Researcher: The target comes from the valine--tRNA ligase of Gammaproteobacteria, the enzyme that loads valine onto its tRNA. Its sequence is: MADLIDKEAELARLAKEVAKLDKDISLAEGKLNNPKFTDKAPAEIIAKEQEKLAQAQQAKEKLLQHKVRIETL

The starting binder is an antibody Fv: VH: EVKLVESGGGLVQPGGSLKLSCATSGFSFKYTWMYWVRQNSEKRLEWVAFILEYGGNSFYADIVKGRFTISRDNAKNTLYLQMSRLKSEDTAMYYCTRQQLVRSPSGKLVPIFADWGQGTLVTVSA VL: DIQMTQTTSSLSASLGDRVTISCRASQDIKNWLNWYQQKPDGTVKLLIFYASELHSGVPSRFSGSGSGTDYSLTISNLEQEDIATYFCQQIVRIRFTFGGGTKLEIL

In silico complex, binder last:
Amino acid sequence: MADLIDKEAELARLAKEVAKLDKDISLAEGKLNNPKFTDKAPAEIIAKEQEKLAQAQQAKEKLLQHKVRIETL
Amino acid sequence: EVKLVESGGGLVQPGGSLKLSCATSGFSFKYTWMYWVRQNSEKRLEWVAFILEYGGNSFYADIVKGRFTISRDNAKNTLYLQMSRLKSEDTAMYYCTRQQLVRSPSGKLVPIFADWGQGTLVTVSA
Amino acid sequence: DIQMTQTTSSLSASLGDRVTISCRASQDIKNWLNWYQQKPDGTVKLLIFYASELHSGVPSRFSGSGSGTDYSLTISNLEQEDIATYFCQQIVRIRFTFGGGTKLEIL
Repeated sequence: MADLIDKEAELARLAKEVAKLDKDISLAEGKLNNPKFTDKAPAEIIAKEQEKLAQAQQAKEKLLQHKVRIETL
Repeated sequence: EVKLVESGGGLVQPGGSLKLSCATSGFSFKYTWMYWVRQNSEKRLEWVAFILEYGGNSFYADIVKGRFTISRDNAKNTLYLQMSRLKSEDTAMYYCTRQQLVRSPSGKLVPIFADWGQGTLVTVSA
Repeated sequence: DIQMTQTTSSLSASLGDRVTISCRASQDIKNWLNWYQQKPDGTVKLLIFYASELHSGVPSRFSGSGSGTDYSLTISNLEQEDIATYFCQQIVRIRFTFGGGTKLEIL
């Protein structure tokens, strides 16, 4: 009973975190896939977007791995 | 240890096709921007195509746009270059390289290309 | 596109010498420039990033300098292993470009 409640609460928390990361990923991808941005922005600005995207993707992957572990409890 | 190994080069006639592969290991391939850079007989280096991390968009040099397709297989840690309608000016050594971002002492986030494969030779000749 | 020019295509020097290889950009690149070494067997290595920063594992006899449109790679106390071609690369824009290379031979 307590373990089931903790599991459901943790899965809900992870879903919210993944949704937030999905929004961050979508915004960064939108910029990096826009020729107006990539052709004109300084390399430093592009590199910062690249870093944001990579960090958000890696964070999402870790959360999804954790979600799978919790689902199999 | 980072490794990048190109293959698939060879002799081909104008108008022909060739598919290059770059097998990689030793880094997080799926989170890395991957590049094809070529070197012609005059020793000039030029980027040909690159692909963003994961399954992101691809970018092409104007002189290969519409003829070359870059792709990646993240499960196999392998980068590809499909070349079609080859021309004599496509004759070059084709290198696979990855982009890294490093910080300067002043905090600038700088793209570098520290790891290159040995190259695979493409010769387009009648 | 930003053009990178290495006007010296070939350079000869003796062991122990100090040499300077020049690179000029068609516009101000604000130190967004890397230097590469290509050995005769084709092996490419990064030497210098951001105009003057030594890449990890590169001997301290290599140094980079310059600003604006004019940049230099200096190799002090030349060794046999420094036989190579040296390329500059601008990284100001995502569509980077290389200089034409400077081949270094040791007499």

Where does it sit?

Modeller: On two helices and their connecting loop, from about Leu32 to Glu61 of the target. Binder residues carry H: or L: for the heavy or light chain, and target residues have no prefix. Numbering is sequential along each chain. All structures and binding changes here come from computational predictions, not measurements. Each candidate is compared with the parent, the best design so far.

Researcher: What does H:K108S do in CDR-H3?

Modeller: The modelled interaction is essentially unchanged, so the parent stays. H:Lys108 packs against Glu44 and forms a salt bridge with it, while serine offers a hydrogen bond instead. The positive charge seems dispensable.

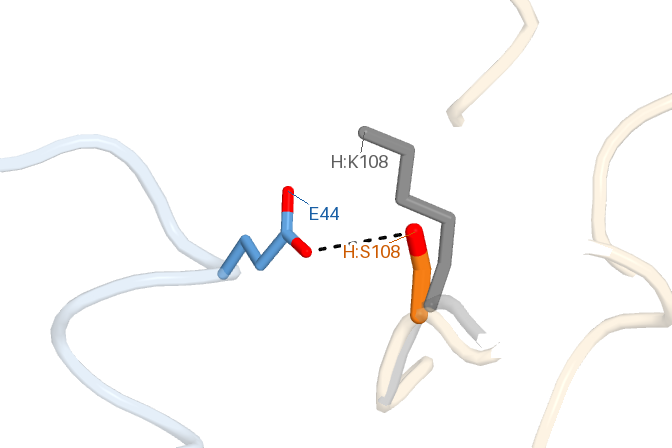
H:K108S beside target Glu44, with the old side chain gray, the new one orange and the target blue. Here and below, any dashes link polar atoms that lie close in one sampled model; the description keeps to bonds found in a majority of the models.

Researcher: And L:I94F, in CDR-L3?

Modeller: It is about as likely to bind, by the model, and is not kept. The pose changes, though. L:Ile94 rests on Thr38 and Ile46, whereas the phenylalanine meets Arg69, so the tie is no evidence that a ring fits the original spot.

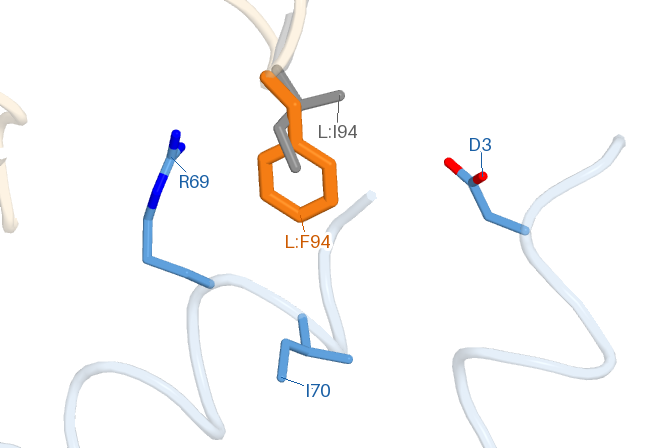
L:I94F with target Asp3, Arg69 and Ile70, the old binder laid onto the new pose.

Researcher: How does H:Y31E fare in CDR-H1?

Modeller: It is computed to be unfavorable. H:Tyr31 lies against Gln57, Gln58 and Glu61 and hydrogen-bonds to Glu61. Glutamate gives no reliable pose, plausibly because it removes the ring and brings like charges together.

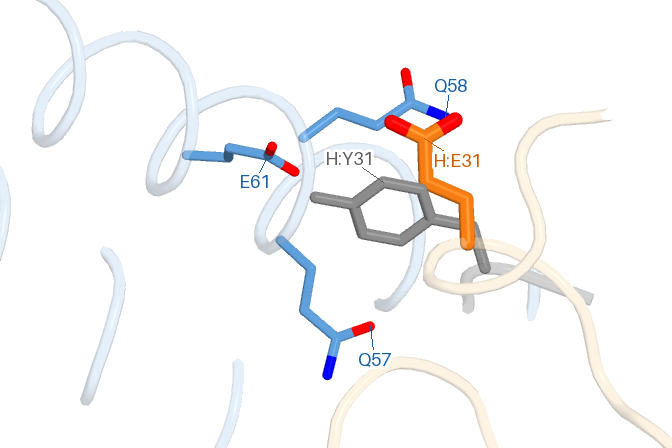
H:Y31E with target Gln57, Gln58 and Glu61.

Researcher: What about H:Y54F, H:F59R, H:L109Y and L:I94T together?

Modeller: The modelled interaction gets weaker. In the parent, H:Tyr54 packs against Gln57, H:Phe59 against Thr38, H:Leu109 against Ala47 and Glu51, and L:Ile94 against Thr38 and Ile46. The model cannot place this candidate with confidence, and no single edit can be blamed.

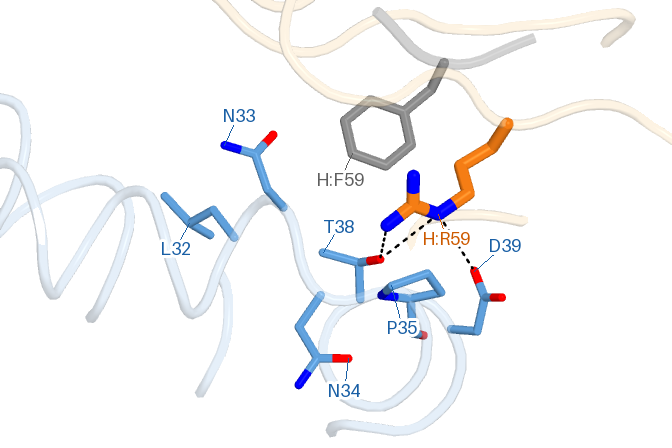
H:F59R with target Leu32, Asn33, Pro35, Thr38 and Asp39.

Researcher: What happens with H:E53Q in CDR-H2?

Modeller: That candidate is far more likely to bind, by the model, and becomes the parent. H:Glu53 packs against Leu53 and Gln57. Glutamine keeps the Leu53 contact and hydrogen-bonds to Gln57, while H:Trp33 gains contact with Ile46. A neutral amide can donate hydrogen bonds and is easier to bury than a carboxylate, which may explain the gain.

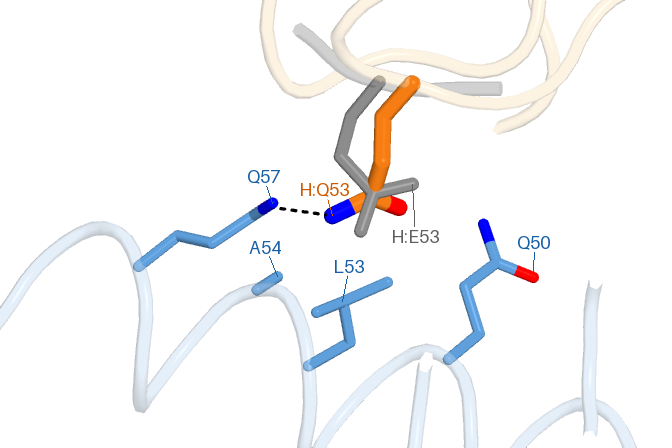
H:E53Q with target Gln50, Leu53, Ala54 and Gln57.

Researcher: And L:R93F, in CDR-L3?

Modeller: It is computed to be strongly unfavorable. L:Arg93 only grazes the stretch from Asp39 to Ala43, yet phenylalanine leaves the pose uncertain. Such light contacts do not explain the loss.

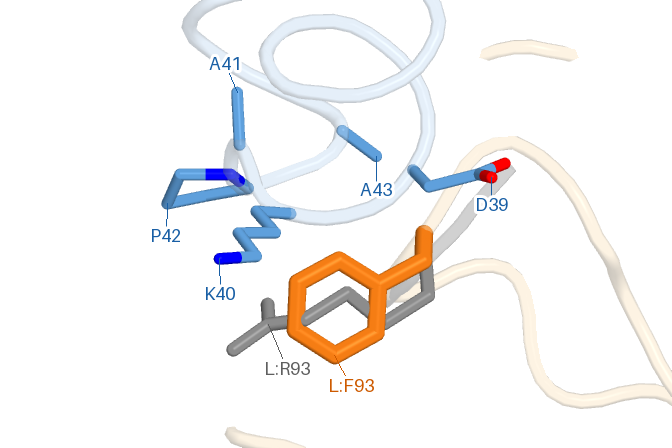
L:R93F laid onto the parent's pose, with target Asp39 through Ala43.

Researcher: How about H:W33H in CDR-H1?

Modeller: The modelled interaction gets much weaker. H:Trp33 spans Leu32, Ile46 and Gln50, but histidine reaches only Gln50. H:Phe59 also loses Thr38, and L:Ile94 loses Ile46. Despite some new contacts elsewhere, the smaller, more polar ring apparently cannot cover this hydrophobic patch.

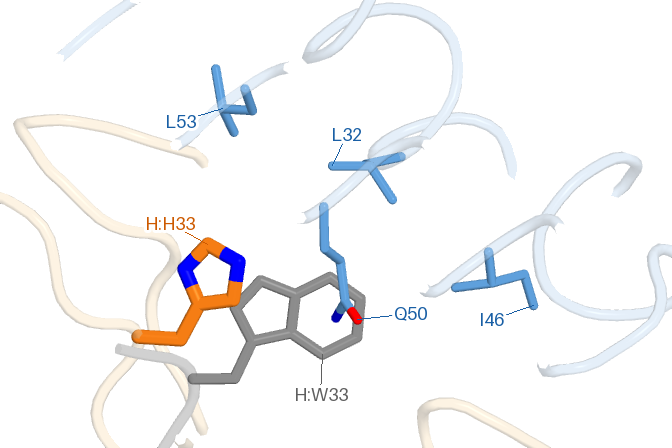
H:W33H with target Leu32, Ile46, Gln50 and Leu53.

Researcher: Suppose we combine H:W33M, H:Y54Q, H:L109K and L:R95E?

Modeller: Binding is far less likely, by the model, and no dependable pose emerges. The edits remove the rings at H:Trp33 and H:Tyr54, put a charge where H:Leu109 meets Ala47, Lys48 and Glu51, and reverse the charge of L:Arg95, which pairs with Asp39. Any of these could contribute.

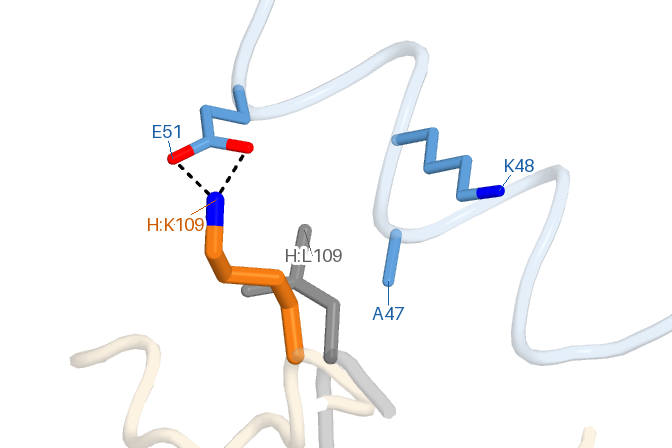
H:L109K with target Ala47, Lys48 and Glu51.

Researcher: What of H:Y31D, H:G56R, H:N57F and H:L109F?

Modeller: The set is computed to be highly unfavorable, and its placement is uncertain. Besides altering H:Tyr31 and H:Leu109, it adds bulk near Asn33, which H:Gly56 brushes and H:Asn57 hydrogen-bonds to. Crowding is possible, but the effects cannot be separated.

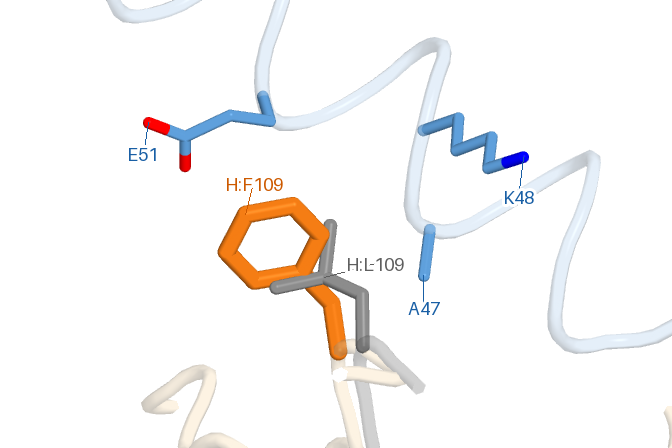
H:L109F with target Ala47, Lys48 and Glu51.

Researcher: What does L:R93S do?

Modeller: The modelled interaction holds about level, and the parent stays. Arginine's glancing contacts with Asp39 through Ala43 give way to no lasting contact, so they seem to add little in this parent.

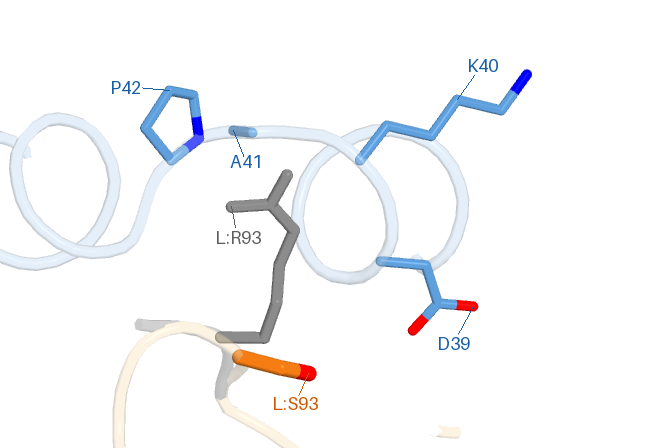
L:R93S with target Asp39, Lys40, Ala41 and Pro42.

Researcher: And L:W32V, in CDR-L1?

Modeller: It is computed to be favorable and joins H:E53Q in the parent. L:Trp32 packs against Glu44, whereas valine makes no steady target contact, and L:Arg93 now settles against Lys40. Removing the large ring may let the neighboring loop sit better, though the contacts do not establish that.

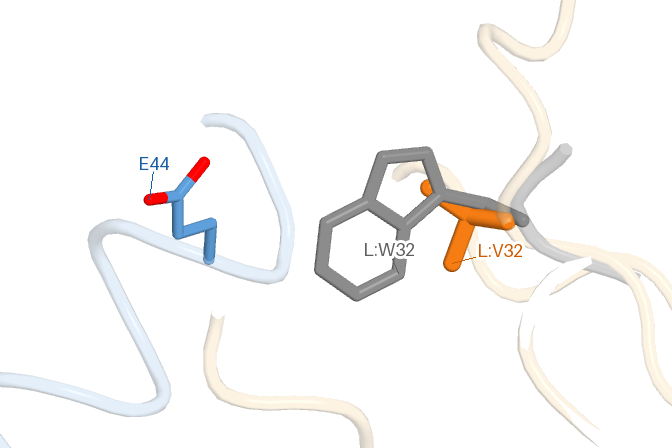
L:W32V with target Glu44.

Researcher: How does H:S58A fare in CDR-H2?

Modeller: The model finds binding about equally likely, so the edit is not carried forward. Neither serine nor alanine makes lasting contact with the target.

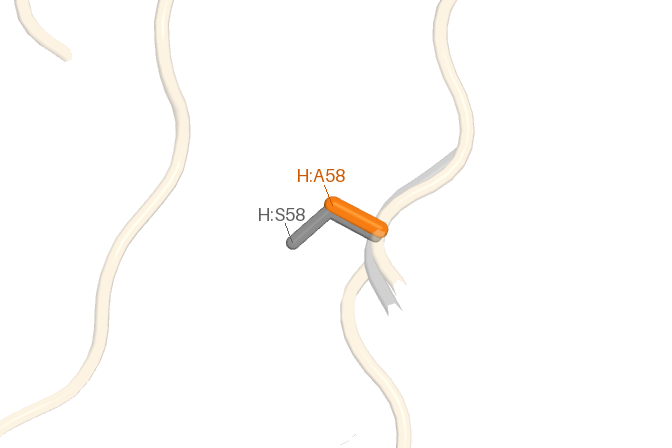
H:S58A, with no target residue close enough to be drawn.

Researcher: What about H:Y31T, H:L109I, L:I94V and L:R95E?

Modeller: The modelled interaction gets far weaker, with no trustworthy pose. The H:Leu109 and L:Ile94 edits are chemically mild. Losing the H:Tyr31 ring and setting glutamate opposite Asp39 look more disruptive, but this candidate isolates neither.

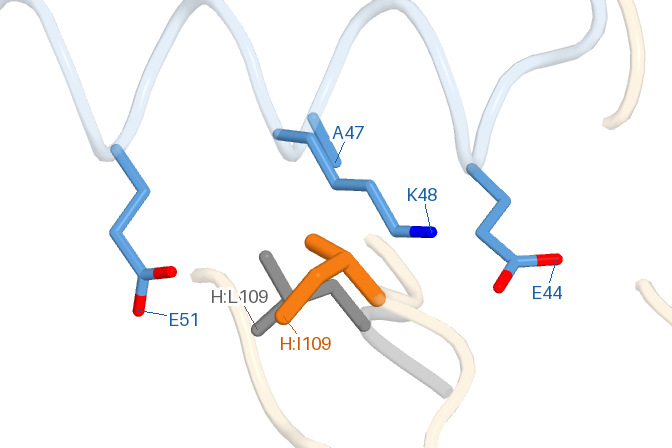
H:L109I laid onto the parent's pose, with target Glu44, Ala47, Lys48 and Glu51.

Researcher: And L:R93N?

Modeller: It is much less likely to bind, by the model. In this parent, L:Arg93 packs against Lys40 and hydrogen-bonds to its backbone, while asparagine yields no settled pose. Losing those contacts may matter, but serine is tolerated in the earlier parent and phenylalanine is not, so neither size nor charge alone explains this position.

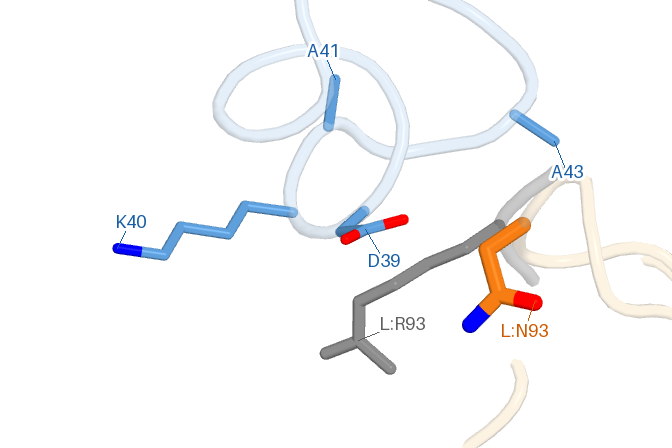
L:R93N laid onto the parent's pose, with target Asp39, Lys40, Ala41 and Ala43.

Researcher: What happens with H:Y31A?

Modeller: It is computed to be very unfavorable. Alanine loses the tyrosine's packing against Gln57 and Gln58 and its hydrogen bond to Glu61, and a bond from H:Gln53 to Gln57 does not compensate. Since glutamate also fares poorly here, the tyrosine itself appears to matter, beyond any charge repulsion.

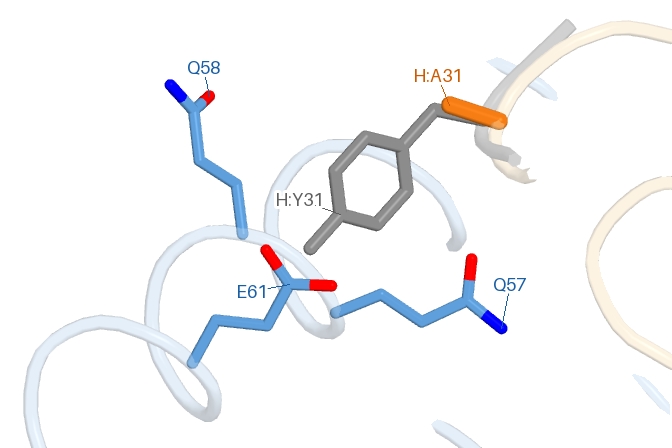
H:Y31A with target Gln57, Gln58 and Glu61.

Researcher: How about H:N57R, H:R103T, H:K108G and L:R93G?

Modeller: The modelled interaction gets stronger, and this becomes the parent. Where H:Asn57 packs against Asn33, the longer arginine hydrogen-bonds to Thr38 and the backbone of Leu32. H:Thr103 gives up the salt bridge to Glu51. H:Gly108 only brushes Glu44, which now hydrogen-bonds to H:Ser106 and packs against H:Val110. L:Gly93 trades the Lys40 contacts for light ones with Ala41 through Ala43 and Ile46, and H:Leu109 loses Ala47 and Lys48. The credit belongs to the set as a whole.

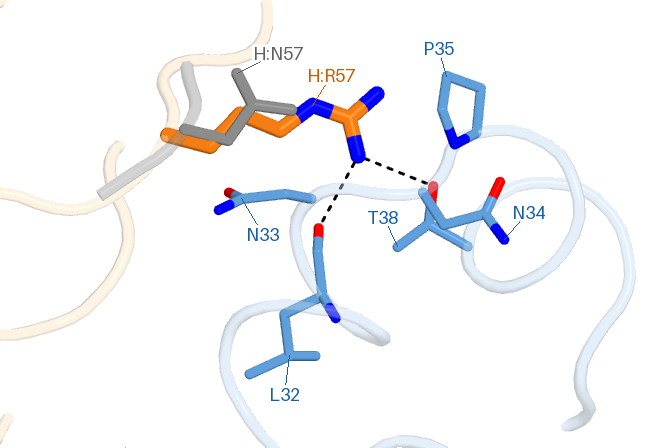
H:N57R with target Leu32, Asn33, Asn34, Pro35 and Thr38.

Researcher: Which design is best overall?

Modeller: That one, carrying H:E53Q, H:N57R, H:R103T, H:K108G, L:W32V and L:R93G. Its interface is confidently predicted, and by the model it is far more likely to bind than the start. Its sequence is: VH: EVKLVESGGGLVQPGGSLKLSCATSGFSFKYTWMYWVRQNSEKRLEWVAFILQYGGRSFYADIVKGRFTISRDNAKNTLYLQMSRLKSEDTAMYYCTRQQLVTSPSGGLVPIFADWGQGTLVTVSA VL: DIQMTQTTSSLSASLGDRVTISCRASQDIKNVLNWYQQKPDGTVKLLIFYASELHSGVPSRFSGSGSGTDYSLTISNLEQEDIATYFCQQIVGIRFTFGGGTKLEIL

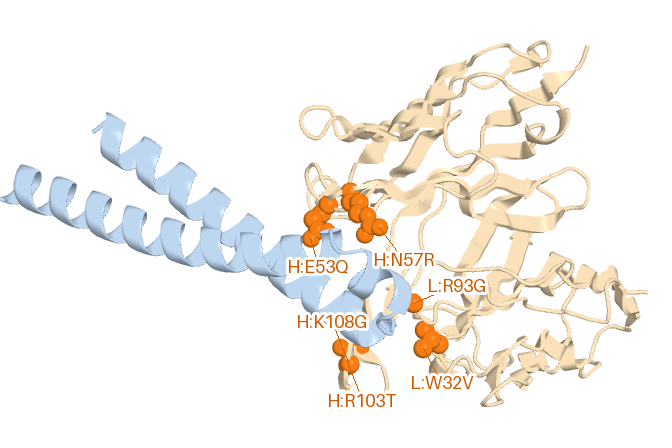
The final complex, with the target pale blue, the binder pale orange and side chains that differ from the start as orange spheres.

Researcher: So what does this target want from a binder?

Modeller: The predictions favor H:Tyr31 against Gln57, Gln58 and Glu61, the broad ring of H:Trp33 over Ile46 and Gln50, and neutral H:Gln53 beside target Leu53. They also prefer valine to tryptophan at L:32. Single edits support each of these.

Less directly supported are the hydrogen bonds from H:Arg57, packing by H:Tyr54, H:Leu101, H:Leu109 and L:Ile94, and salt bridges from H:Lys30 to Glu61 and L:Arg95 to Asp39. Not every target acid needs a positive partner: Glu44 ends up hydrogen-bonded to H:Ser104 and H:Ser106.

The predictions argue against shrinking H:Tyr31 or H:Trp33, placing glutamate at H:31 or H:53, and using phenylalanine or asparagine at L:93.